# An Antibody Fv on the Mixed-Charge Face of a DUF3630 Domain

The target is a DUF3630 domain-containing protein, and the binder is an antibody Fv that covers a face built from strands, loops and the edge of a helix. That face is chemically divided. One side is rich in acids, the other mixes aromatic and aliphatic side chains with paired charges, and a loop runs between them. Structures and binding changes alike are computed, by a model that scores predicted interfaces; nothing here was measured.

Target sequence: MTQYQFDNRHNVIIITPSEMPNDDDFELWAHLFLHSSEIKIGEFEAGADRHQMRFNYEQQGFNLNFEHYSNSVWINGEGQEANHLLAALTHYFLTQMQQ

Starting design, heavy chain (HC) and light chain (LC): VH: EVQLVQSGAEVKKPGASVKVSCKASGFTITSYGMHWVRQRPGQGLEWIGWIRPSRGKTMFDPKFQGKARITVDASISTAYLELSRLRSDDTAVYYCSRQALQYWGQGTLVTVSS VL: AVVMTQTPLSLPVTLGQPASISCKSSQSLSGIEGIIRVNWFQQRPGQSPKRLIYLASVRDSGVPDRFSGSGSGTDFTLKISRVEAEDLGVYYCWQGQDGIYTFGQGTKLEIK

This is the structural model for those sequences.
């Protein structure tokens, strides 16, 4: 079961997938993970050790990040207004995507 | 087993270009990012940049922007570092590496002298 | 860009004694999601670098347990509990929290 933790000290949502995607599967996984009526998926950027899928929620920009060697998946906001929405976005994931 | 085997030493004159190769085996080169790192004689390690071969995306340390070019030929599982407008202070060993620098090539000495 | 500053730059040691190398970052690396993206590398004379420690404190496979990494925020430490002759060489810290990676200057571990 995918777990979510809002870390207000670092302004991130920590995501623990029930099954961690492989490094080259992250883009597909991210599209499926973010698929919902309230989220608009943007650009995907693959880095050397880290990948990022941009998306919008409540008209603010966010990044879904993946880093294979550290077994980490997290969401950060693009700026202060997005950061203020992280708690609401966490709640949205818990109620609309996983229940 | 993961291996990164680099091309041999190069001697160049100032103003020339060089292209160092890094042949990958034991993994699919398009599934991972590749890094290049420089070490000038008697000095420390300097990260040059990376490439994500599946997308062709690159990122560089600012001091290598416009100086270094990183490419991959997936058909022969080989990454390349190209350095242009060489100067004597570009004399260094150049390493390729993978996966947060877990795996390293043997290094390629590039000497730039008149 | 994050600057990683190592001290000391040269560390004379007696075999069998402990050694400690410090690395300071110019900005906090306290970790997004609690993960600290600081690595330590060893370079023996004439060899390629070898990753010893990743994520501040996790030893890579095959690295002896006399090596340990620790730290948070801006302060990170590599310790060798008992230096052996094979440990001589240069040690580098590294950070990967930003999209641009940086190394410390290196610390040369050498016999007194």
């Amino acid at each position: 079961m995918t777990q979510y933790q809002f870390d207000n000290r670092h302004n991130v949502i920590i995501i623990t997938p029930s099954e961690m995607p492989n490094d080259d599967d992250f883009e597909l996984w991210a599209h499926l993970f973010l698929h919902s009526s309230e989220i608009k998926i943007g650009e995907f950027e693959a880095g050397a050790d880290r990948h990022q899928m941009r998306f919008n929620y409540e008209q603010q920009g966010f990044n879904l990040n993946f880093e294979h060697y550290s077994n980490s998946v997290w969401i950060n906001g693009e700026g202060q207004e997005a950061n203020h929405l992280l708690a609401a976005l966490t709640h949205y994931f818990l109620t609309q995507m996983q229940q | 087993e993961v291996q990164l085997v680099q091309s041999g030493a190069e001697v160049k004159k100032p103003g020339a270009s060089v292209k160092v190769s890094c042949k990958a085996s034991g993994f699919t080169i398009t599934s991972y990012g590749m890094h290049w790192v420089r070490q000038r004689p008697g000095q420390g390690l300097e990260w040059i940049g990376w490439i994500r071969p599946s997308r062709g995306k690159t990122m560089f340390d600012p001091k290598f922007q416009g100086k270094a070019r990183i490419t991959v030929d997936a058909s022969i599982s080989t990454a390349y570092l190209e350095l242009s407008r060489l100067r004597s202070d570009d004399t260094a060993v150049y390493y390729c590496s993978r996966q947060a620098l877990q795996y390293w090539g043997q290094g390629t000495l590039v000497t730039v002298s008149s | 860009a994050v600057v990683m500053t190592q001290t000391p730059l040269s560390l004379p040691v007696t075999l069998g004694q402990p050694a400690s190398i410090s690395c300071k970052s110019s900005q906090s690396l306290s970790g997004i999601e609690g993960i600290i993206r600081v690595n330590w590398f060893q370079q023996r004379p004439g060899q390629s670098p070898k990753r010893l420690i990743y994520l501040a404190s996790v030893r890579d496979s095959g690295v002896p347990d006399r090596f340990s990494g620790s730290g948070s925020g801006t302060d990170f430490t590599l310790k060798i509990s008992r230096v052996e002759a094979e440990d001589l060489g240069v040690y580098y810290c590294w950070q990967g929290q930003d999209g641009i990676y940086t190394f410390g200057q290196g610390t040369k571990l050498e016999i007194k």

Residues are numbered sequentially along each chain, not by an antibody scheme.

## The surface under the starting design

In the starting model, HC lay over the acidic side. R52, R55 and K57 of CDR-H2 formed salt bridges with the target's D23, E27 and E45, while W50 rested on G47 and A48. LC covered the other side, where I32 and E33 of CDR-L1 met W74 and R37 bridged to E67. The target's D49 lay between, hydrogen-bonded to HC H35, the HC A100 backbone and LC Y101.

## The light-chain loops and the central aspartate

The first round combined two LC mutations, G31N in CDR-L1 and Y101F in CDR-L3. The pair came out far behind in the prediction, and the starting design remained the working design. G31 had only brushed the target's H10, whereas Y101 had hydrogen-bonded to D49. The model could not place the variant dependably. Phenylalanine keeps the ring but lacks the hydroxyl, so a lost polar contact at D49 may have contributed, though G31N was not separated from it.

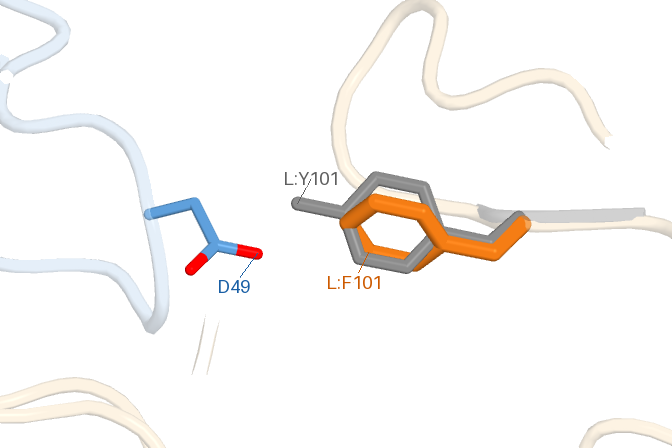
LC Y101F near the target's D49, with the variant laid onto the earlier design's pose; the old side chain is gray, the new one orange and target residues blue. Dashes in these pictures mark polar contacts in a single prediction; the description keeps to bonds found in a majority of the models.

The next round joined HC Q99E, in CDR-H3, to LC I35E, in CDR-L1. Predicted affinity fell, and neither mutation was kept. Q99 had lightly touched the target's D49 and H68, and I35 had lain against S72. No reliable arrangement emerged for the variant. One plausible cause is the new negative charge placed near D49, but the two mutations cannot be told apart.

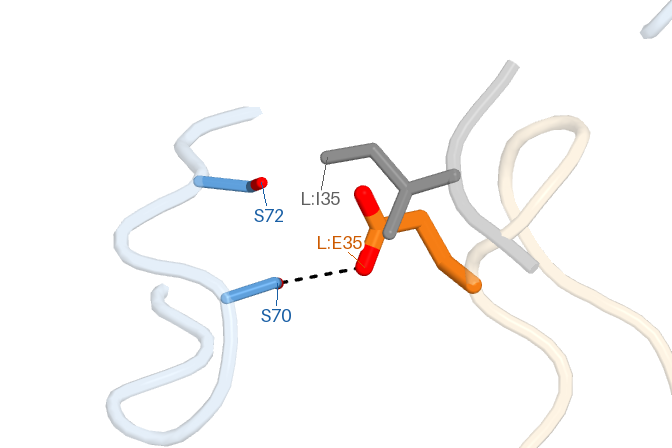
LC I35E beside the target's S70 and S72.

LC R37P, in CDR-L1, was then tried alone. It was expected to reduce affinity by a large margin, so R37 stayed. This arginine had bridged to the target's E67, hydrogen-bonded to S72 and touched W74, despite sitting near the like-charged R50. Proline has no charge to offer E67, which probably accounts for part of the loss; the variant's own pose was too uncertain to show more.

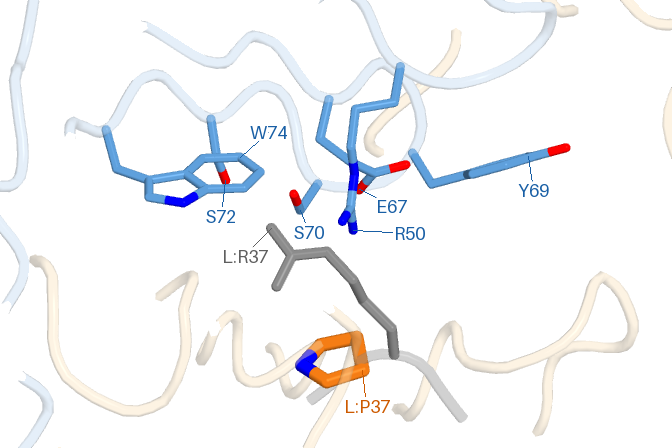
LC R37P among the target's R50, E67, Y69, S70, S72 and W74.

## The acidic edge and the strand at W74

Two HC mutations followed, R52Q in CDR-H2 and Q99N in CDR-H3. Together they came out ahead in the prediction and were carried forward. R52 had bridged to the target's D23 and lain over A46 and G47; Q52 gave up the bridge but kept the other two neighbors. N99 still made only slight contact with D49 and H68, now reaching Y69 as well. These contacts do not explain the gain, nor do they show which mutation mattered.

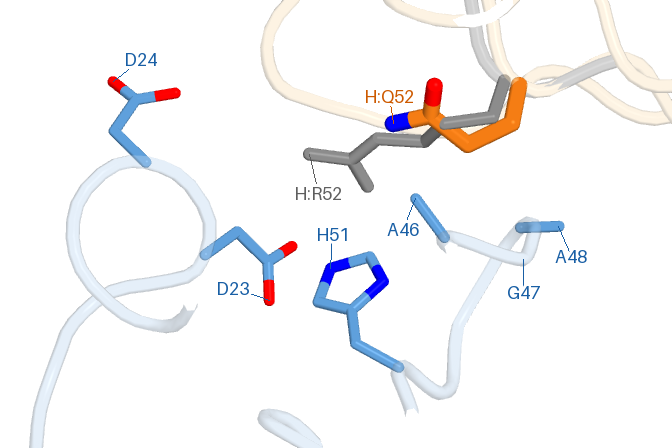
HC R52Q near the target's D23, D24, A46, G47, A48 and H51.

The following round placed two glycines in CDR-L1, LC E33G and LC R37G. The modelled interaction got weaker, and the working design was unchanged. E33 had contacted the target's I14 and W74 and hydrogen-bonded to S72; G33 merely grazed V12. R37's bridge to E67 vanished, and G37 had no lasting contact. HC Q52 gained a hydrogen bond to D23 but left A46 and G47. Glycine has no side chain to replace either set of contacts, a likely reason for the drop.

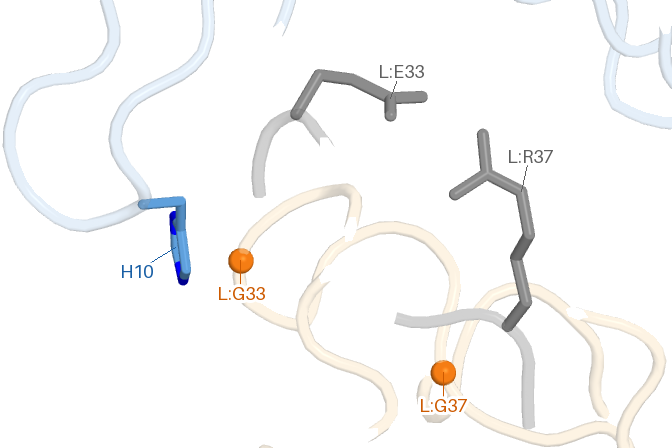
LC E33G and R37G, with the target's H10 drawn and the old binder laid onto the new pose.

HC S31V, in CDR-H1, was next paired with LC E33R. Predicted affinity was essentially level, so the working design stood. S31's hydrogen bond to the target's D24 was lost, leaving V31 in slight contact with D23 and D24. R33 kept W74 and the hydrogen bond to S72. Elsewhere, LC R37 bridged to D49 while HC H35, HC A100 and LC Y101 lost their hydrogen bonds to it. Gains and losses may have offset one another.

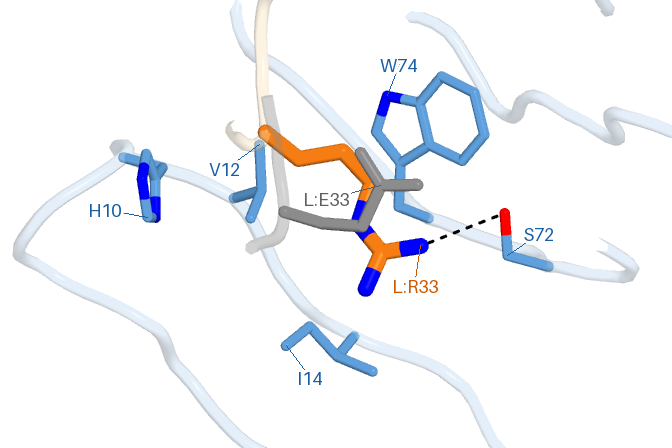
LC E33R facing the target's H10, V12, I14, S72 and W74.

A tyrosine then entered each chain, as HC Q52Y and LC R37Y. This pair came out behind in the prediction and was dropped. Q52 had rested on the target's A46 and G47, and R37 had held its bridge to E67. The model settled on no trustworthy pose for the variant. Tyrosine is normally uncharged and could not replace the R37 bridge, which may have hurt, although the bulkier Y52 could equally have contributed.

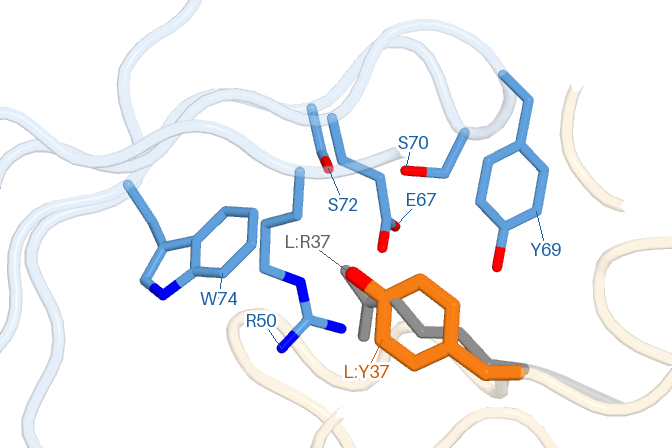
LC R37Y near the target's R50, E67, Y69, S70, S72 and W74, with the variant laid onto the earlier design's pose.

## From D49 to H10

HC H35S, in CDR-H1, and LC E33V were tested together. The prediction barely moved, and neither was adopted. H35 had hydrogen-bonded to the target's D49, and S35 made no lasting contact. V33 rested on V12 and W74 but lost E33's hydrogen bond to S72. The bonds from HC A100 and LC Y101 to D49 also disappeared, while LC R37 formed a salt bridge there. That new charge pairing may have compensated for some of the losses.

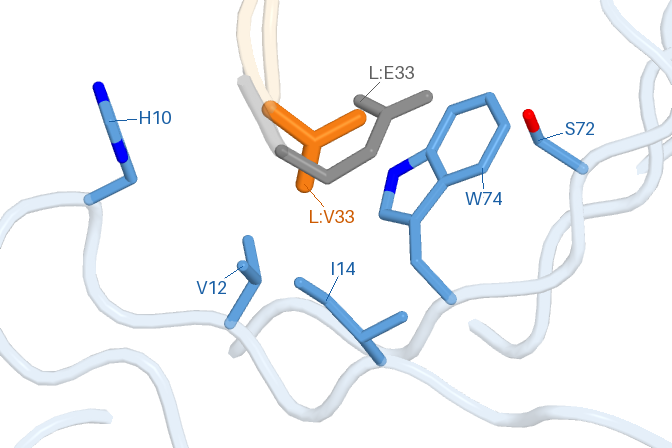
LC E33V with the target's H10, V12, I14, S72 and W74.

Another round combined LC E33G with LC Y101F. Predicted affinity fell steeply, and the working design was retained. The mutations removed the side chain that had met the target's I14, W74 and S72, and the hydroxyl of the tyrosine that had bonded to D49. No dependable pose was found. Losing polar groups at both sites is a reasonable suspect, but the round cannot divide the blame.

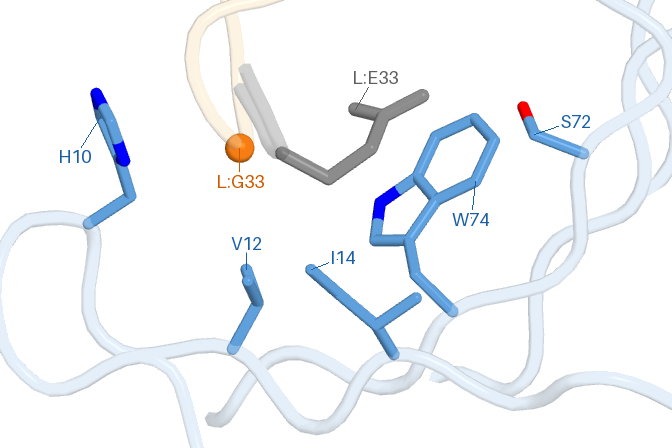
LC E33G near the target's H10, V12, I14, S72 and W74.

HC K57R, in CDR-H2, was then joined with LC S30Y, in CDR-L1. The modelled interaction was nearly unchanged, so both originals stayed. R57 preserved K57's salt bridge with the target's E45 and added a hydrogen bond to the A46 backbone. Y30 settled against H10, which S30 had only skimmed. Arginine and lysine are both positively charged, consistent with the bridge surviving; the added contacts brought no clear predicted benefit.

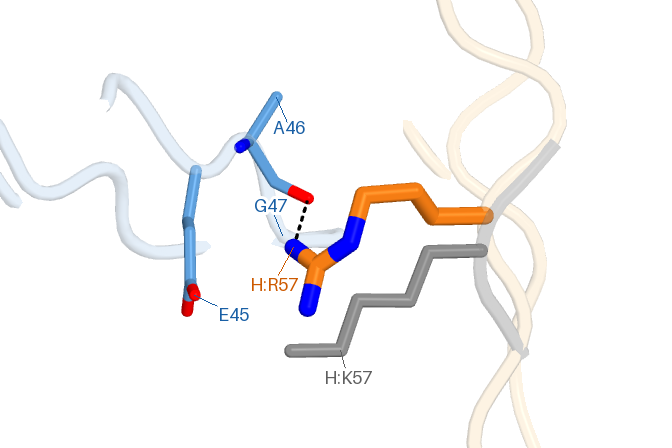
HC K57R at the target's E45, A46 and G47.

LC E33D came next, on its own. It came out far ahead in the prediction and entered the working design. Yet D33 only lightly touched the target's H10, V12, I14, S72 and W74, without E33's hydrogen bond to S72. Elsewhere, HC S31 gained a backbone hydrogen bond to D24 and contact with D23, and LC R37 reached Y69. Aspartate keeps the charge on a shorter side chain, which may have let the surroundings settle better, but the contacts do not fully explain so large a gain.

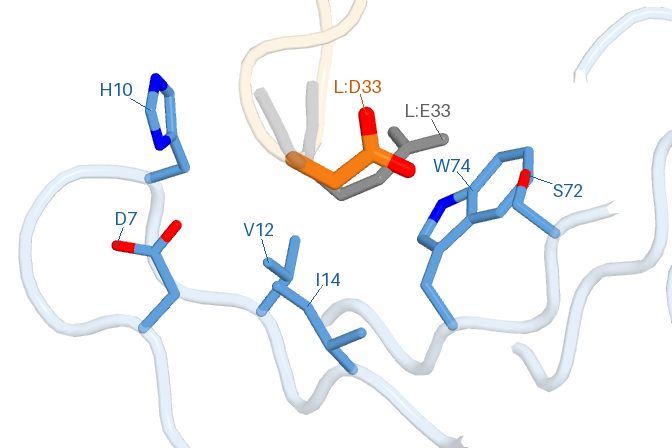
LC E33D among the target's D7, H10, V12, I14, S72 and W74.

## The heavy-chain loops over A48 and Y69

HC A100P, in CDR-H3, was combined with LC V38S, in CDR-L1. The pair was expected to reduce affinity greatly and was rejected. A100 had made a backbone hydrogen bond to the target's D49 and touched Y69; P100 lost both and lay against H68. HC N99 gained hydrogen bonds to D49 and the A48 backbone, and S38 gained a backbone bond to Y69, but HC S31 lost its backbone bond to D24. Proline's restricted backbone probably suited the A100 position poorly.

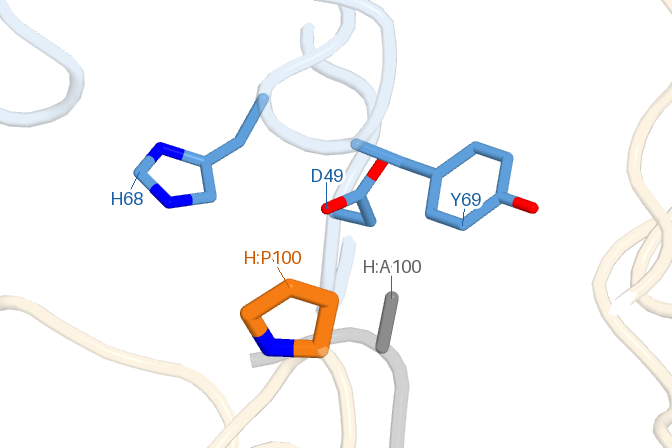
HC A100P beside the target's D49, H68 and Y69.

Next came HC G33N, in CDR-H1, with LC L55Y, in CDR-L2. Predicted affinity dropped sharply, leaving the working design as it was. G33 had paired backbone to backbone with the target's A48, while L55 had lain on Y69 and S70 and made a backbone hydrogen bond to Y69. The variant had no dependable pose. Both replacements are larger, so crowding is possible, but its location is unresolved.

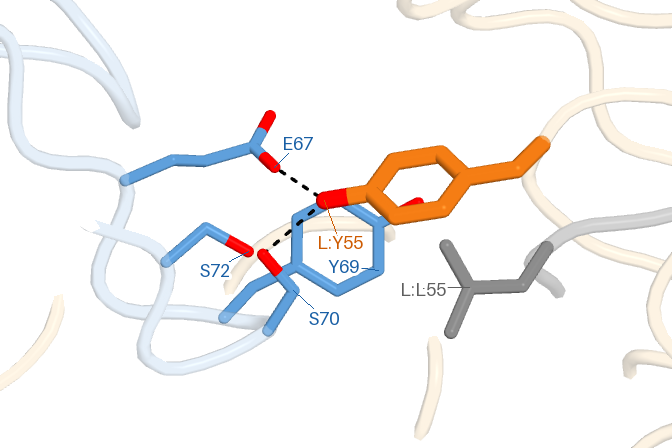
LC L55Y near the target's E67, Y69, S70 and S72.

## The CDR-L1 loop over R9, H10 and W74

LC S30T and LC G34D were introduced together. The modelled interaction got stronger, and both were carried forward. T30 made a backbone hydrogen bond to the target's H10, where S30 had held no steady contact. D34 formed a salt bridge with R9, although D7 carried a like charge nearby. LC D33 and V38 also gained backbone bonds, to H10 and Y69. The opposite charges of D34 and R9 offer a plausible reason for the gain, but S30T was not isolated.

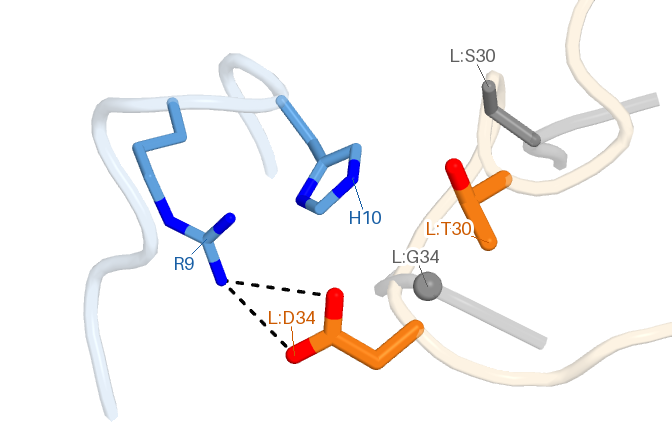
LC S30T and G34D at the target's R9 and H10.

LC I32F was tried alone against that design. It came out far behind in the prediction, and I32 was kept. Both side chains rested on the target's W74, but with F32 the backbone bonds from LC T30 and D33 to H10 were gone, as was HC H35's contact with A48. The larger aromatic ring may have disturbed the loop around it.

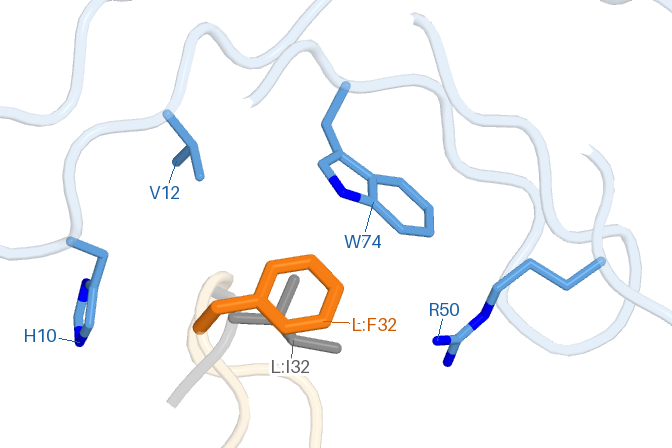
LC I32F near the target's H10, V12, R50 and W74.

## The finished complex

The best design overall carried HC R52Q and Q99N with LC S30T, E33D and G34D. It came out far ahead of the starting design in the prediction, with a confidently modelled interface.

Final design: VH: EVQLVQSGAEVKKPGASVKVSCKASGFTITSYGMHWVRQRPGQGLEWIGWIQPSRGKTMFDPKFQGKARITVDASISTAYLELSRLRSDDTAVYYCSRNALQYWGQGTLVTVSS VL: AVVMTQTPLSLPVTLGQPASISCKSSQSLTGIDDIIRVNWFQQRPGQSPKRLIYLASVRDSGVPDRFSGSGSGTDFTLKISRVEAEDLGVYYCWQGQDGIYTFGQGTKLEIK

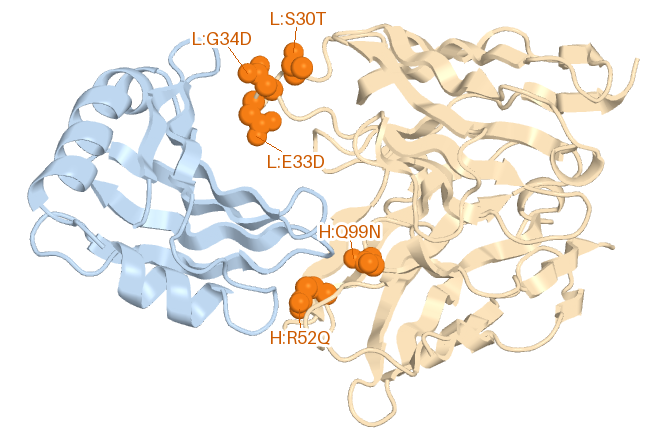
The whole final complex, with the target pale blue, the binder pale orange and the side chains that differ from the start shown as orange spheres.

## What this target wants from a binder

The predictions favor a binder that matches the divided chemistry of this face. On the acidic side, a positive charge at HC 57 suits E45, and lysine or arginine served about equally. HC R55 meets E27 in the final model but was never varied. HC 52 did not need its charge: glutamine there, alongside N99, was favored over the original pair.

Around D49, the evidence supports keeping LC Y101, since both rounds with phenylalanine fared much worse, though each had a partner mutation. Its bond to D49 is not a complete guide, because it vanished in two poses with nearly level predictions. HC G33 and A100 are best left small, with the same caution about paired mutations, and a negative charge at HC 99 is a doubtful choice.

On the light-chain side, R37 is the clearest position to protect: proline alone was strongly disfavored, and glycine and tyrosine also fared worse in combinations. I32 should stay aliphatic rather than become phenylalanine, even though both reach W74. At LC 33, the short, acidic aspartate was strongly favored over glutamate; arginine and valine were roughly neutral in pairs, and glycine appeared only in losing ones. An acid at LC 34, facing R9, is promising together with T30.

The wider lesson is to avoid judging a mutation by its own contacts alone. D33 touched the target less than E33 did, yet was predicted to be much better, while F32 kept its main neighbor and was predicted to be much worse.